Substitutions in a minibinder modelled against an archaeal ferredoxin

The target was a ferredoxin from Candidatus Verstraetearchaeota archaeon, possibly one domain of the full protein. All structures and binding effects described here were predicted by computer, and none was measured.

Target sequence: MIKVKIIEERCIGCGGCIALAPKIFEYSEEAIAQIKNEFRIENKRNFGLIPDKFVENIKHIVKLCPTYAIEIEE

Starting design: PSDEIKELIEQFVELLEELKKANGKYKKYVDVQIEALSKASLEKMAKMVKSFALMYKVLNKEDGEDDSEVDKIIDEIERVADEIERRAQ

Predicted starting complex, target first:
């Protein structure tokens, strides 16, 4: 399992994370990225515990995000 | 100013559709972005288009493919996004 964090103040809704990992990410009402409920840590929409099988998609998302709003935490 | 920004955003969306038609690998990104724009306020749209354009520059570099039509469309997307940003200030 890997921990993923969305820095909401950086996210302006580029859509890359949703396009690459639609099972994990979705748009919030504010049109920024949020983590789908089933993966949330502490019920926080910006913080998730993600199965290892998605690690390659997450790494791509980290590099793709032009505002660097997505981080992997160990 | 809002009418001009609105027209430029419509042009931006048309360019996204052209990109999708030019190379299908962009379809999933374009579809997500068009849906996001349809839900956003005009002010939010103006902020989003610059980020959208930058993402395509990153994607294009990753592939290393030499597709001059795609390159031209992405350059135009960036130019329109820059114009929107300028007018929204």
């Amino acid at each position: 399992m890997i921990k993923v964090k969305i820095i909401e103040e950086r996210c302006i809704g580029c859509g890359g994370c949703i396009a690459l990992a639609p099972k994990i990410f979705e748009y919030s009402e504010e049109a920024i990225a949020q983590i789908k409920n089933e993966f949330r840590i502490e019920n926080k929409r910006n913080f998730g515990l993600i199965p290892d099988k998605f690690v390659e998609n997450i790494k791509h998302i980290v590099k793709l995000c032009p505002t660097y709003a997505i981080e992997i935490e160990e | 100013p809002s009418d001009e920004i609105k027209e430029l955003i419509e042009q931006f969306v048309e360019l996204l559709e052209e990109l999708k038609k030019a190379n299908g690998k962009y379809k999933k990104y374009v579809d997500v972005q068009i849906e996001a724009l349809s839900k956003a306020s005009l002010e939010k749209m103006a902020k989003m288009v610059k980020s959208f354009a930058l993402m395509y520059k990153v994607l294009n570099k990753e592939d290393g493919e030499d597709d001059s039509e795609v390159d031209k469309i992405i350059d135009e997307i960036e130019r329109v996004a820059d114009e929107i940003e300028r007018r929204a200030q």

The 89-residue binder met the target through its second and third helices. On helix 2, K28, Y29, V32 and A36 lay across a patch formed by target G15, I18, A19, L20 and Y27, while Q33 hydrogen-bonded to the backbone of target C14. On helix 3, S51 touched target I12, F52 covered target C14, and L54 met target P66. Binder M55, V58 and L59 gathered around target L64, and E62 hydrogen-bonded to target H60.

Each round was built on and compared with the best design so far, called the reference. Substitutions always refer to the binder.

1. With A36L, M48E and M55Q, the design was expected to be a much weaker binder. A36 had rested on target Y27 and M55 on target L64, while M48 had grazed target I12 and G13. No reliable pose emerged. Crowding at 36 or polar groups replacing the methionines could explain the loss.

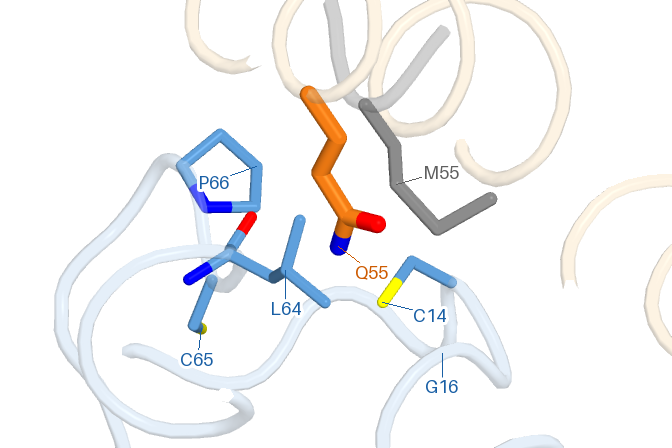
M55Q is shown near target C14, L64 and P66, with the old side chain gray, the new one orange and target residues blue. The close-ups each come from a single predicted structure, whose polar contacts are dashed; the text goes by what most predictions agree on, which may be fewer bonds.

2. K28A, Y29T and S51Y also gave what was expected to be a much weaker binder. The variant could not be placed with confidence. Shortening K28 and Y29 may have uncovered target A19 and L20, and tyrosine may have been too large for the space beside target I12.

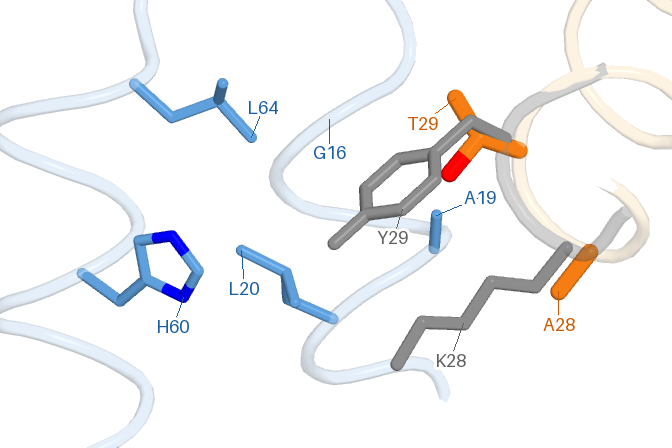
Y29T and K28A are overlaid on the reference pose near target A19 and L20.

3. The combination of K39L, S51G and V58K was expected to be a stronger binder, and became the reference. V58 had touched only target L64. K58 lay along target L64 and P66 and hydrogen-bonded to target Y68 and the backbone of K63 and C65. Lysine suits such a site because its hydrocarbon stem can pack while its amine reaches oxygen atoms beyond. G51 only brushed the target, L39 made no steady contact, and binder K44 gained packing on target E30. K58 was the likeliest contributor, though it was not isolated.

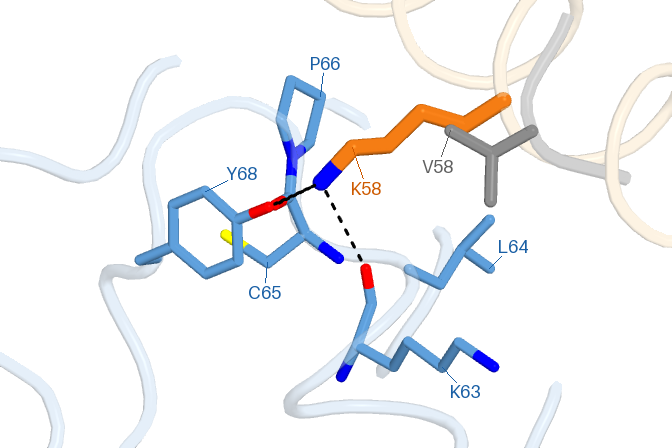
V58K is shown with target K63, L64, C65, P66 and Y68.

4. A much weaker binder was expected from A36S, F52A and L59K, and no dependable pose was found. Alanine could hardly replace the F52 ring over target C14, and lysine put a charge where L59 had met target L64. Either change, or the hydroxyl added near target Y27, might have been responsible.

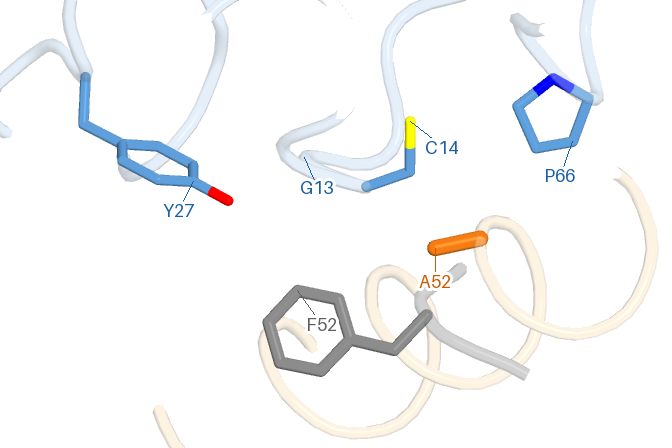
F52A is overlaid on the reference pose near target G13, C14 and P66.

5. The variant carrying K28E, A36M and K58P was expected to be a far weaker binder. Its placement was uncertain. Proline could not supply the hydrogen bonds of K58 and tends to disrupt helices. The other substitutions reversed a charge beside target A19 and added bulk against target Y27.

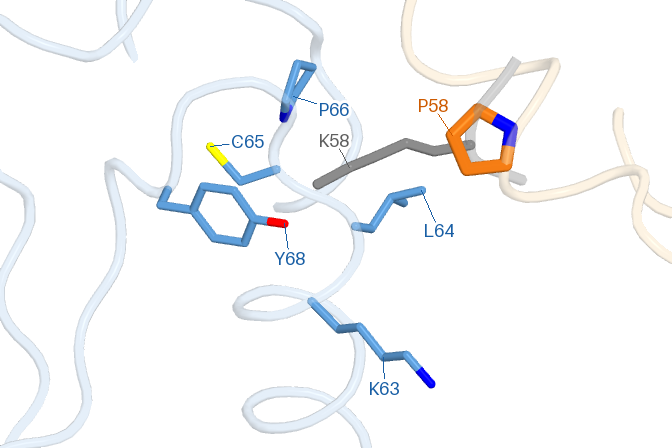
K58P is overlaid on the reference pose near target K63, C65 and Y68.

6. K44E, F52N and L54A together were expected to make a much weaker binder, again without a trustworthy pose. In the reference, K44 on helix 3 touched target E30 and A31 and hydrogen-bonded to the E30 backbone. Glutamate could not donate that bond and may have been repelled by the acidic loop. Nonpolar cover for target C14 and P66 was probably reduced too.

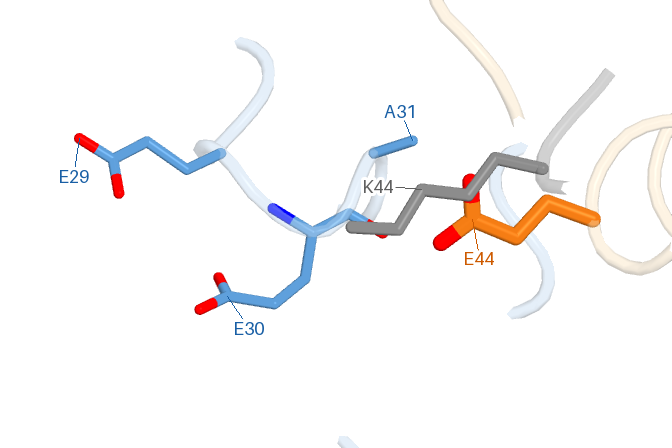
K44E is shown beside target E29, E30 and A31.

7. After A36S, M55F and K58E, the design was expected to be a far weaker binder, and its position was unresolved. Glutamate removed the amine that had bonded to the backbone of target K63 and C65. A rigid ring may also have fitted poorly where flexible M55 had lain against target C14 and L64.

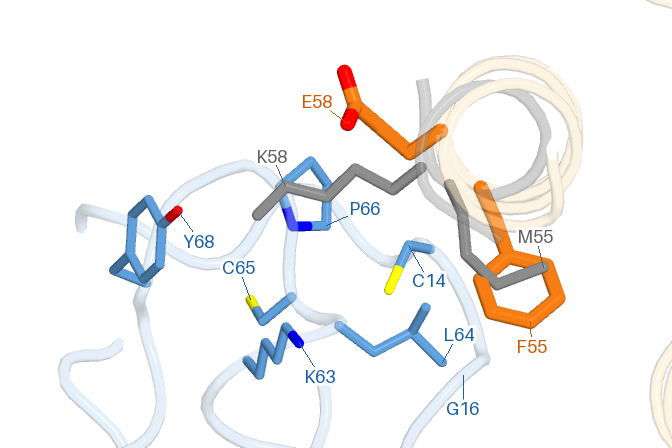
M55F and K58E are shown with target C14, K63, L64, C65 and Y68.

8. K58Y alone was expected to yield a weaker binder. No confident pose was available, but this round did isolate the lysine. Tyrosine offers a packing surface and a hydroxyl, yet it apparently could not replace a flexible, charged side chain bonding to target K63, C65 and Y68.

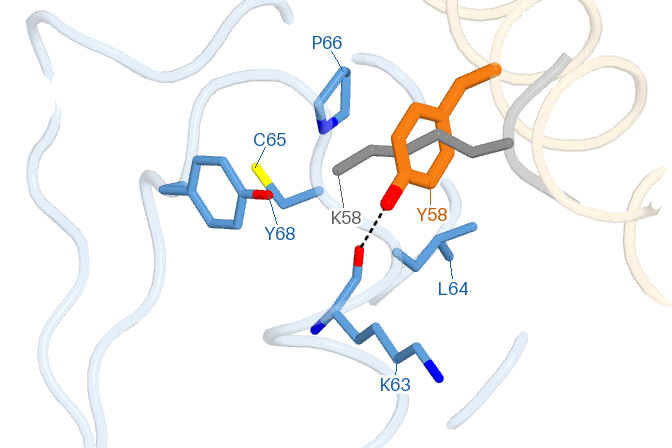
K58Y is shown among target K63, L64, C65, P66 and Y68.

9. A weaker binder was likewise expected with V32N, M48Q and L54G. V32 had packed on target I18 and A19, which N32 only skimmed, and G54 lost most of leucine's contact with target P66. Q48 still met target A31. Elsewhere, binder Y29 left target G16 and K44 lost its bond to target E30. Thinner nonpolar packing was a plausible cause.

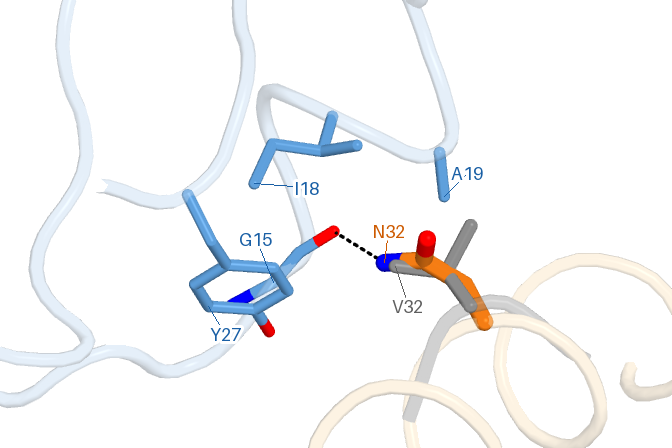
V32N is shown facing target G15, I18, A19 and Y27.

10. The single substitution A36G was expected to produce a much stronger binder, and it was carried forward. A36 had pressed on target Y27, whereas glycine scarcely touched it. Binder L39 now packed on Y27 instead, and K44 traded its contacts with target E30 for a hydrogen bond to the backbone of target I12, while binder Y29 lost contact with target G16. Removing the methyl group probably let the helix settle more favorably. That would fit the losses with leucine, serine and methionine here, although each came with other changes.

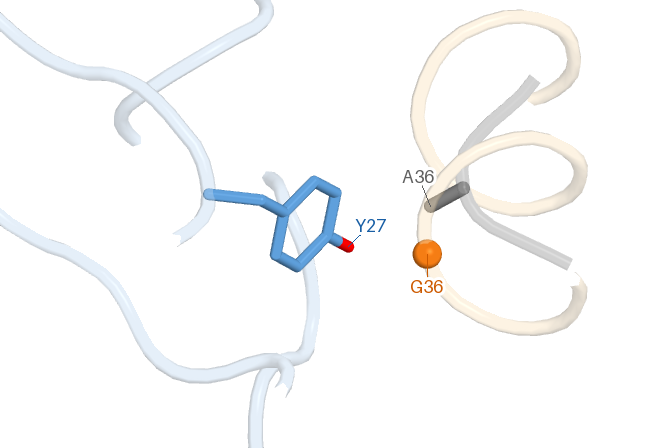
A36G is shown next to target Y27.

11. With K28P, M48E and L59Y, the variant was expected to be a much weaker binder. It had no credible pose, and the causes could not be separated. Proline may have distorted helix 2 near target A19, glutamate brought charge to the contact with target A31, and tyrosine added bulk beside target L64.

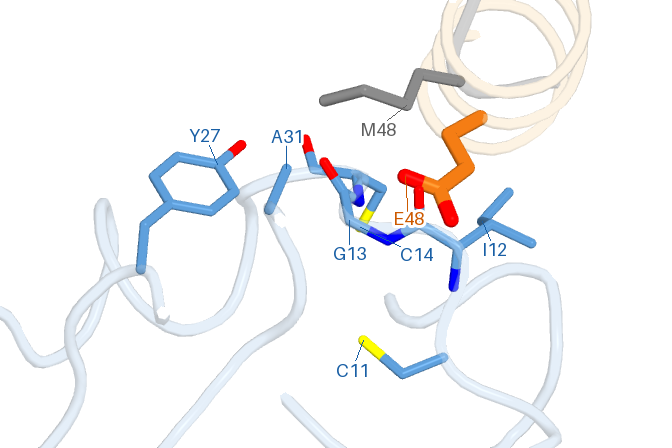
M48E is overlaid on the reference pose near target I12, Y27 and A31.

12. Y29F was expected to be about as strong a binder as the reference, and was not kept. Phenylalanine preserved the packing on target A19 and L20 and added target G16. The ring appeared to do the work here, with little need for the hydroxyl.

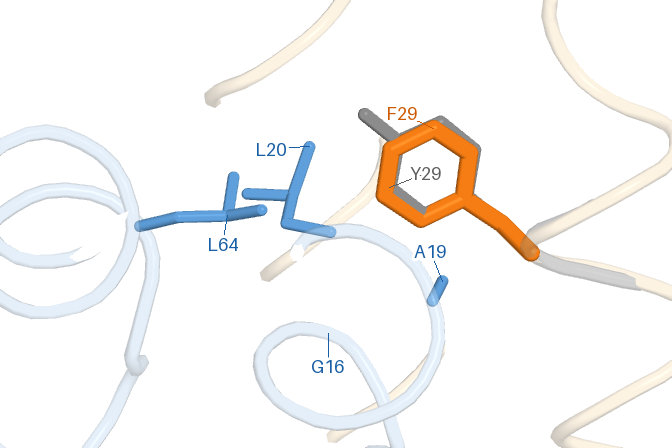
Y29F is shown with target G16, A19 and L20.

13. V32I, L39P and K44F were expected to give a weaker binder. I32 kept the same partners as valine, but P39 gave up target Y27. F44 packed on target I12, A31 and I32 without lysine's backbone hydrogen bond, and binder M48 gained target G13 and Y27. The added packing apparently did not make up for what was lost.

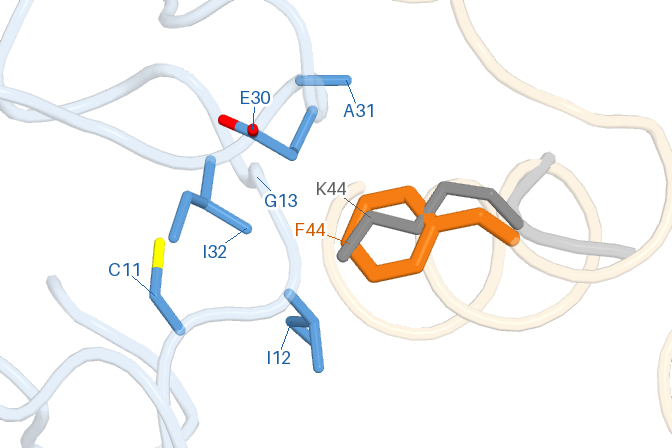
K44F is shown near target I12, A31 and I32.

14. On its own, K28I was expected to make a far weaker binder, and no reliable pose remained. K28 had only packed on target A19, so its contacts did not explain so large an effect. Isoleucine's branched shape or lack of charge may have mattered.

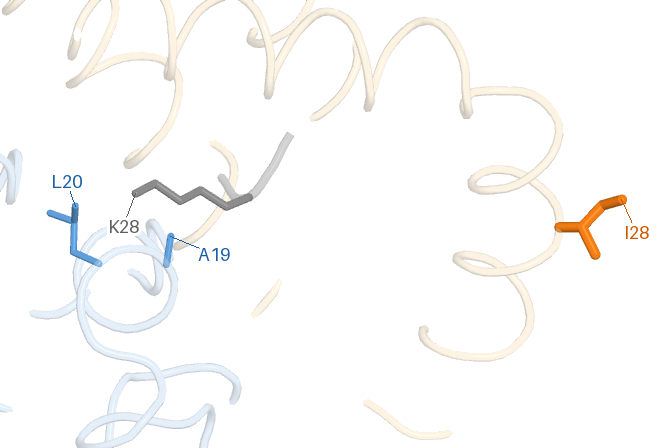
K28I is overlaid on the reference pose beside target A19 and L20.

15. The design with L39V, A40V and K58E was expected to be a much weaker binder. E58 still touched target L64 but lost all of lysine's hydrogen bonds, probably because a carboxylate cannot donate to backbone oxygens. The shorter V39 no longer reached target Y27, and V40, in the loop after helix 2, only grazed target A31, as alanine had. Binder K44 also lost target I12 and A31.

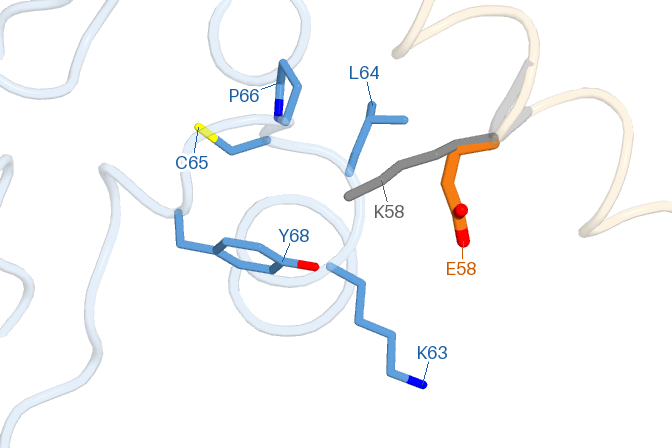
K58E is shown with target K63, L64, C65 and Y68.

16. From Y29T, A40Y and F52M, a far weaker binder was expected. Y40 gained packing on target Y27, E29 and A31 and a hydrogen bond to the backbone of target S28, and M52 still met target C14. However, T29 lost target L20, binder V32 lost target G15 and Y27, and L39 also left Y27. The new loop contacts may have come at the expense of the fit of helix 2.

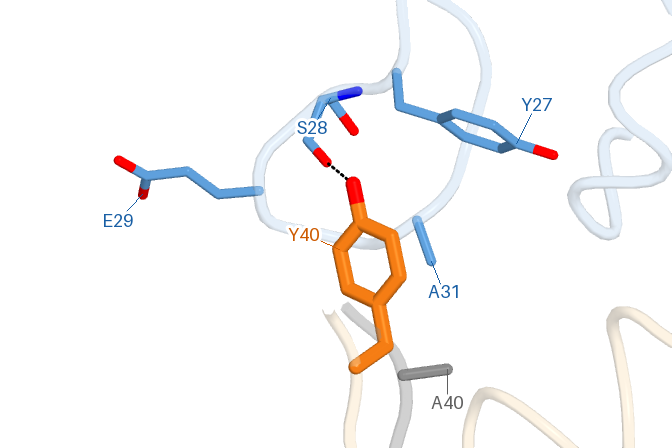
A40Y is shown with target Y27, S28, E29 and A31.

17. D3N was expected to be neither a stronger nor a weaker binder, and the reference stood. The position lay on helix 1, where neither side chain made steady contact with the target.

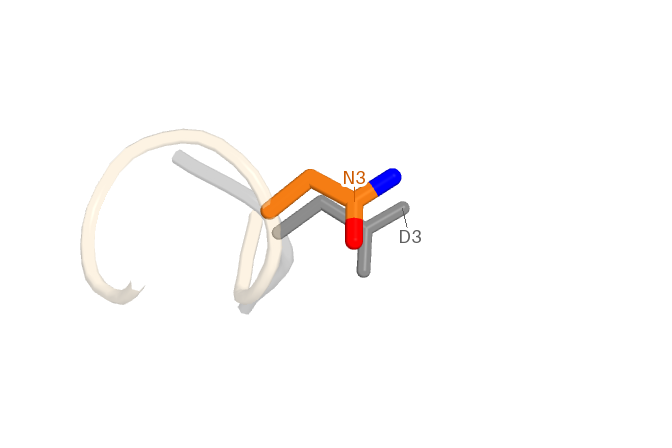
D3N is shown with no target residue close enough to be drawn.

18. Together, Y29F, K44R and S68K were expected to make a stronger binder, and all were kept. Where K44 had bonded to the backbone of target I12, R44 bonded to that of target C11, E30 and A31 while packing on I12 and A31. Arginine's guanidinium group can donate hydrogen bonds in several directions, which suits a cluster of backbone oxygens. F29 again added target G16, and binder M48 and M55 gained target Y27 and C14, respectively. Since Y29F alone had been neutral and position 68 on helix 4 made no steady contact, R44 was the probable source of the gain, though it was never tested alone.

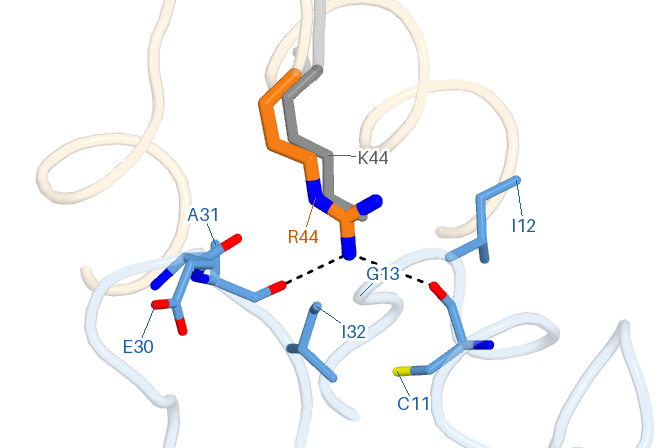
K44R is shown with target C11, I12, E30 and A31.

The design from round 18 was the best overall. It carried Y29F, A36G, K39L, K44R, S51G, V58K and S68K, had a confidently modelled interface, and was expected to be a much stronger binder than the starting design.

Final design: PSDEIKELIEQFVELLEELKKANGKYKKFVDVQIEGLSLASLERMAKMVKGFALMYKKLNKEDGEDDKEVDKIIDEIERVADEIERRAQ

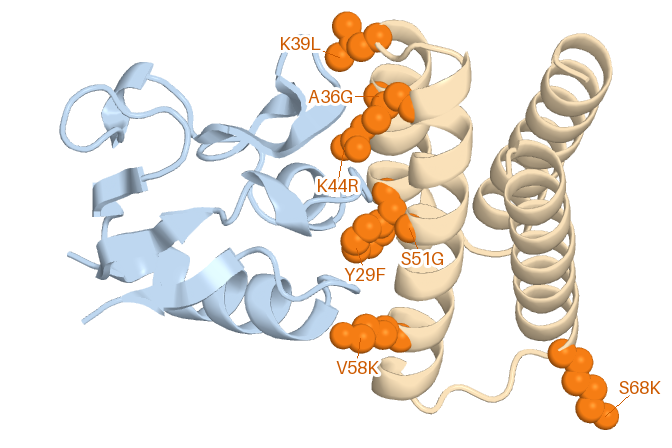
The final complex is shown with the target pale blue, the binder pale orange and side chains that differ from the start as orange spheres.

For this target, the predictions favored two long, positively charged hydrogen-bond donors on binder helix 3: arginine at 44 for the backbone of target C11, E30 and A31, and lysine at 58 for target K63, C65 and Y68. On helix 2 they favored glycine at 36, with L39 reaching target Y27, an aromatic ring at 29 over target A19 and L20, and lysine retained at 28. The evidence from single substitutions was clearest for K28, G36 and K58.

The rest of the favored interface was mostly nonpolar, with binder V32 on target I18 and A19, M48 on Y27 and A31, F52 on C14, L54 on P66, and M55 and L59 on L64. Binder Q33 and E62 kept their hydrogen bonds but were never varied. The predictions argued against bulk at 36, acidic or aromatic residues at 44 and 58, prolines in the contacting helices, and small or polar replacements at the nonpolar positions, although most of those warnings came from substitutions made in combination.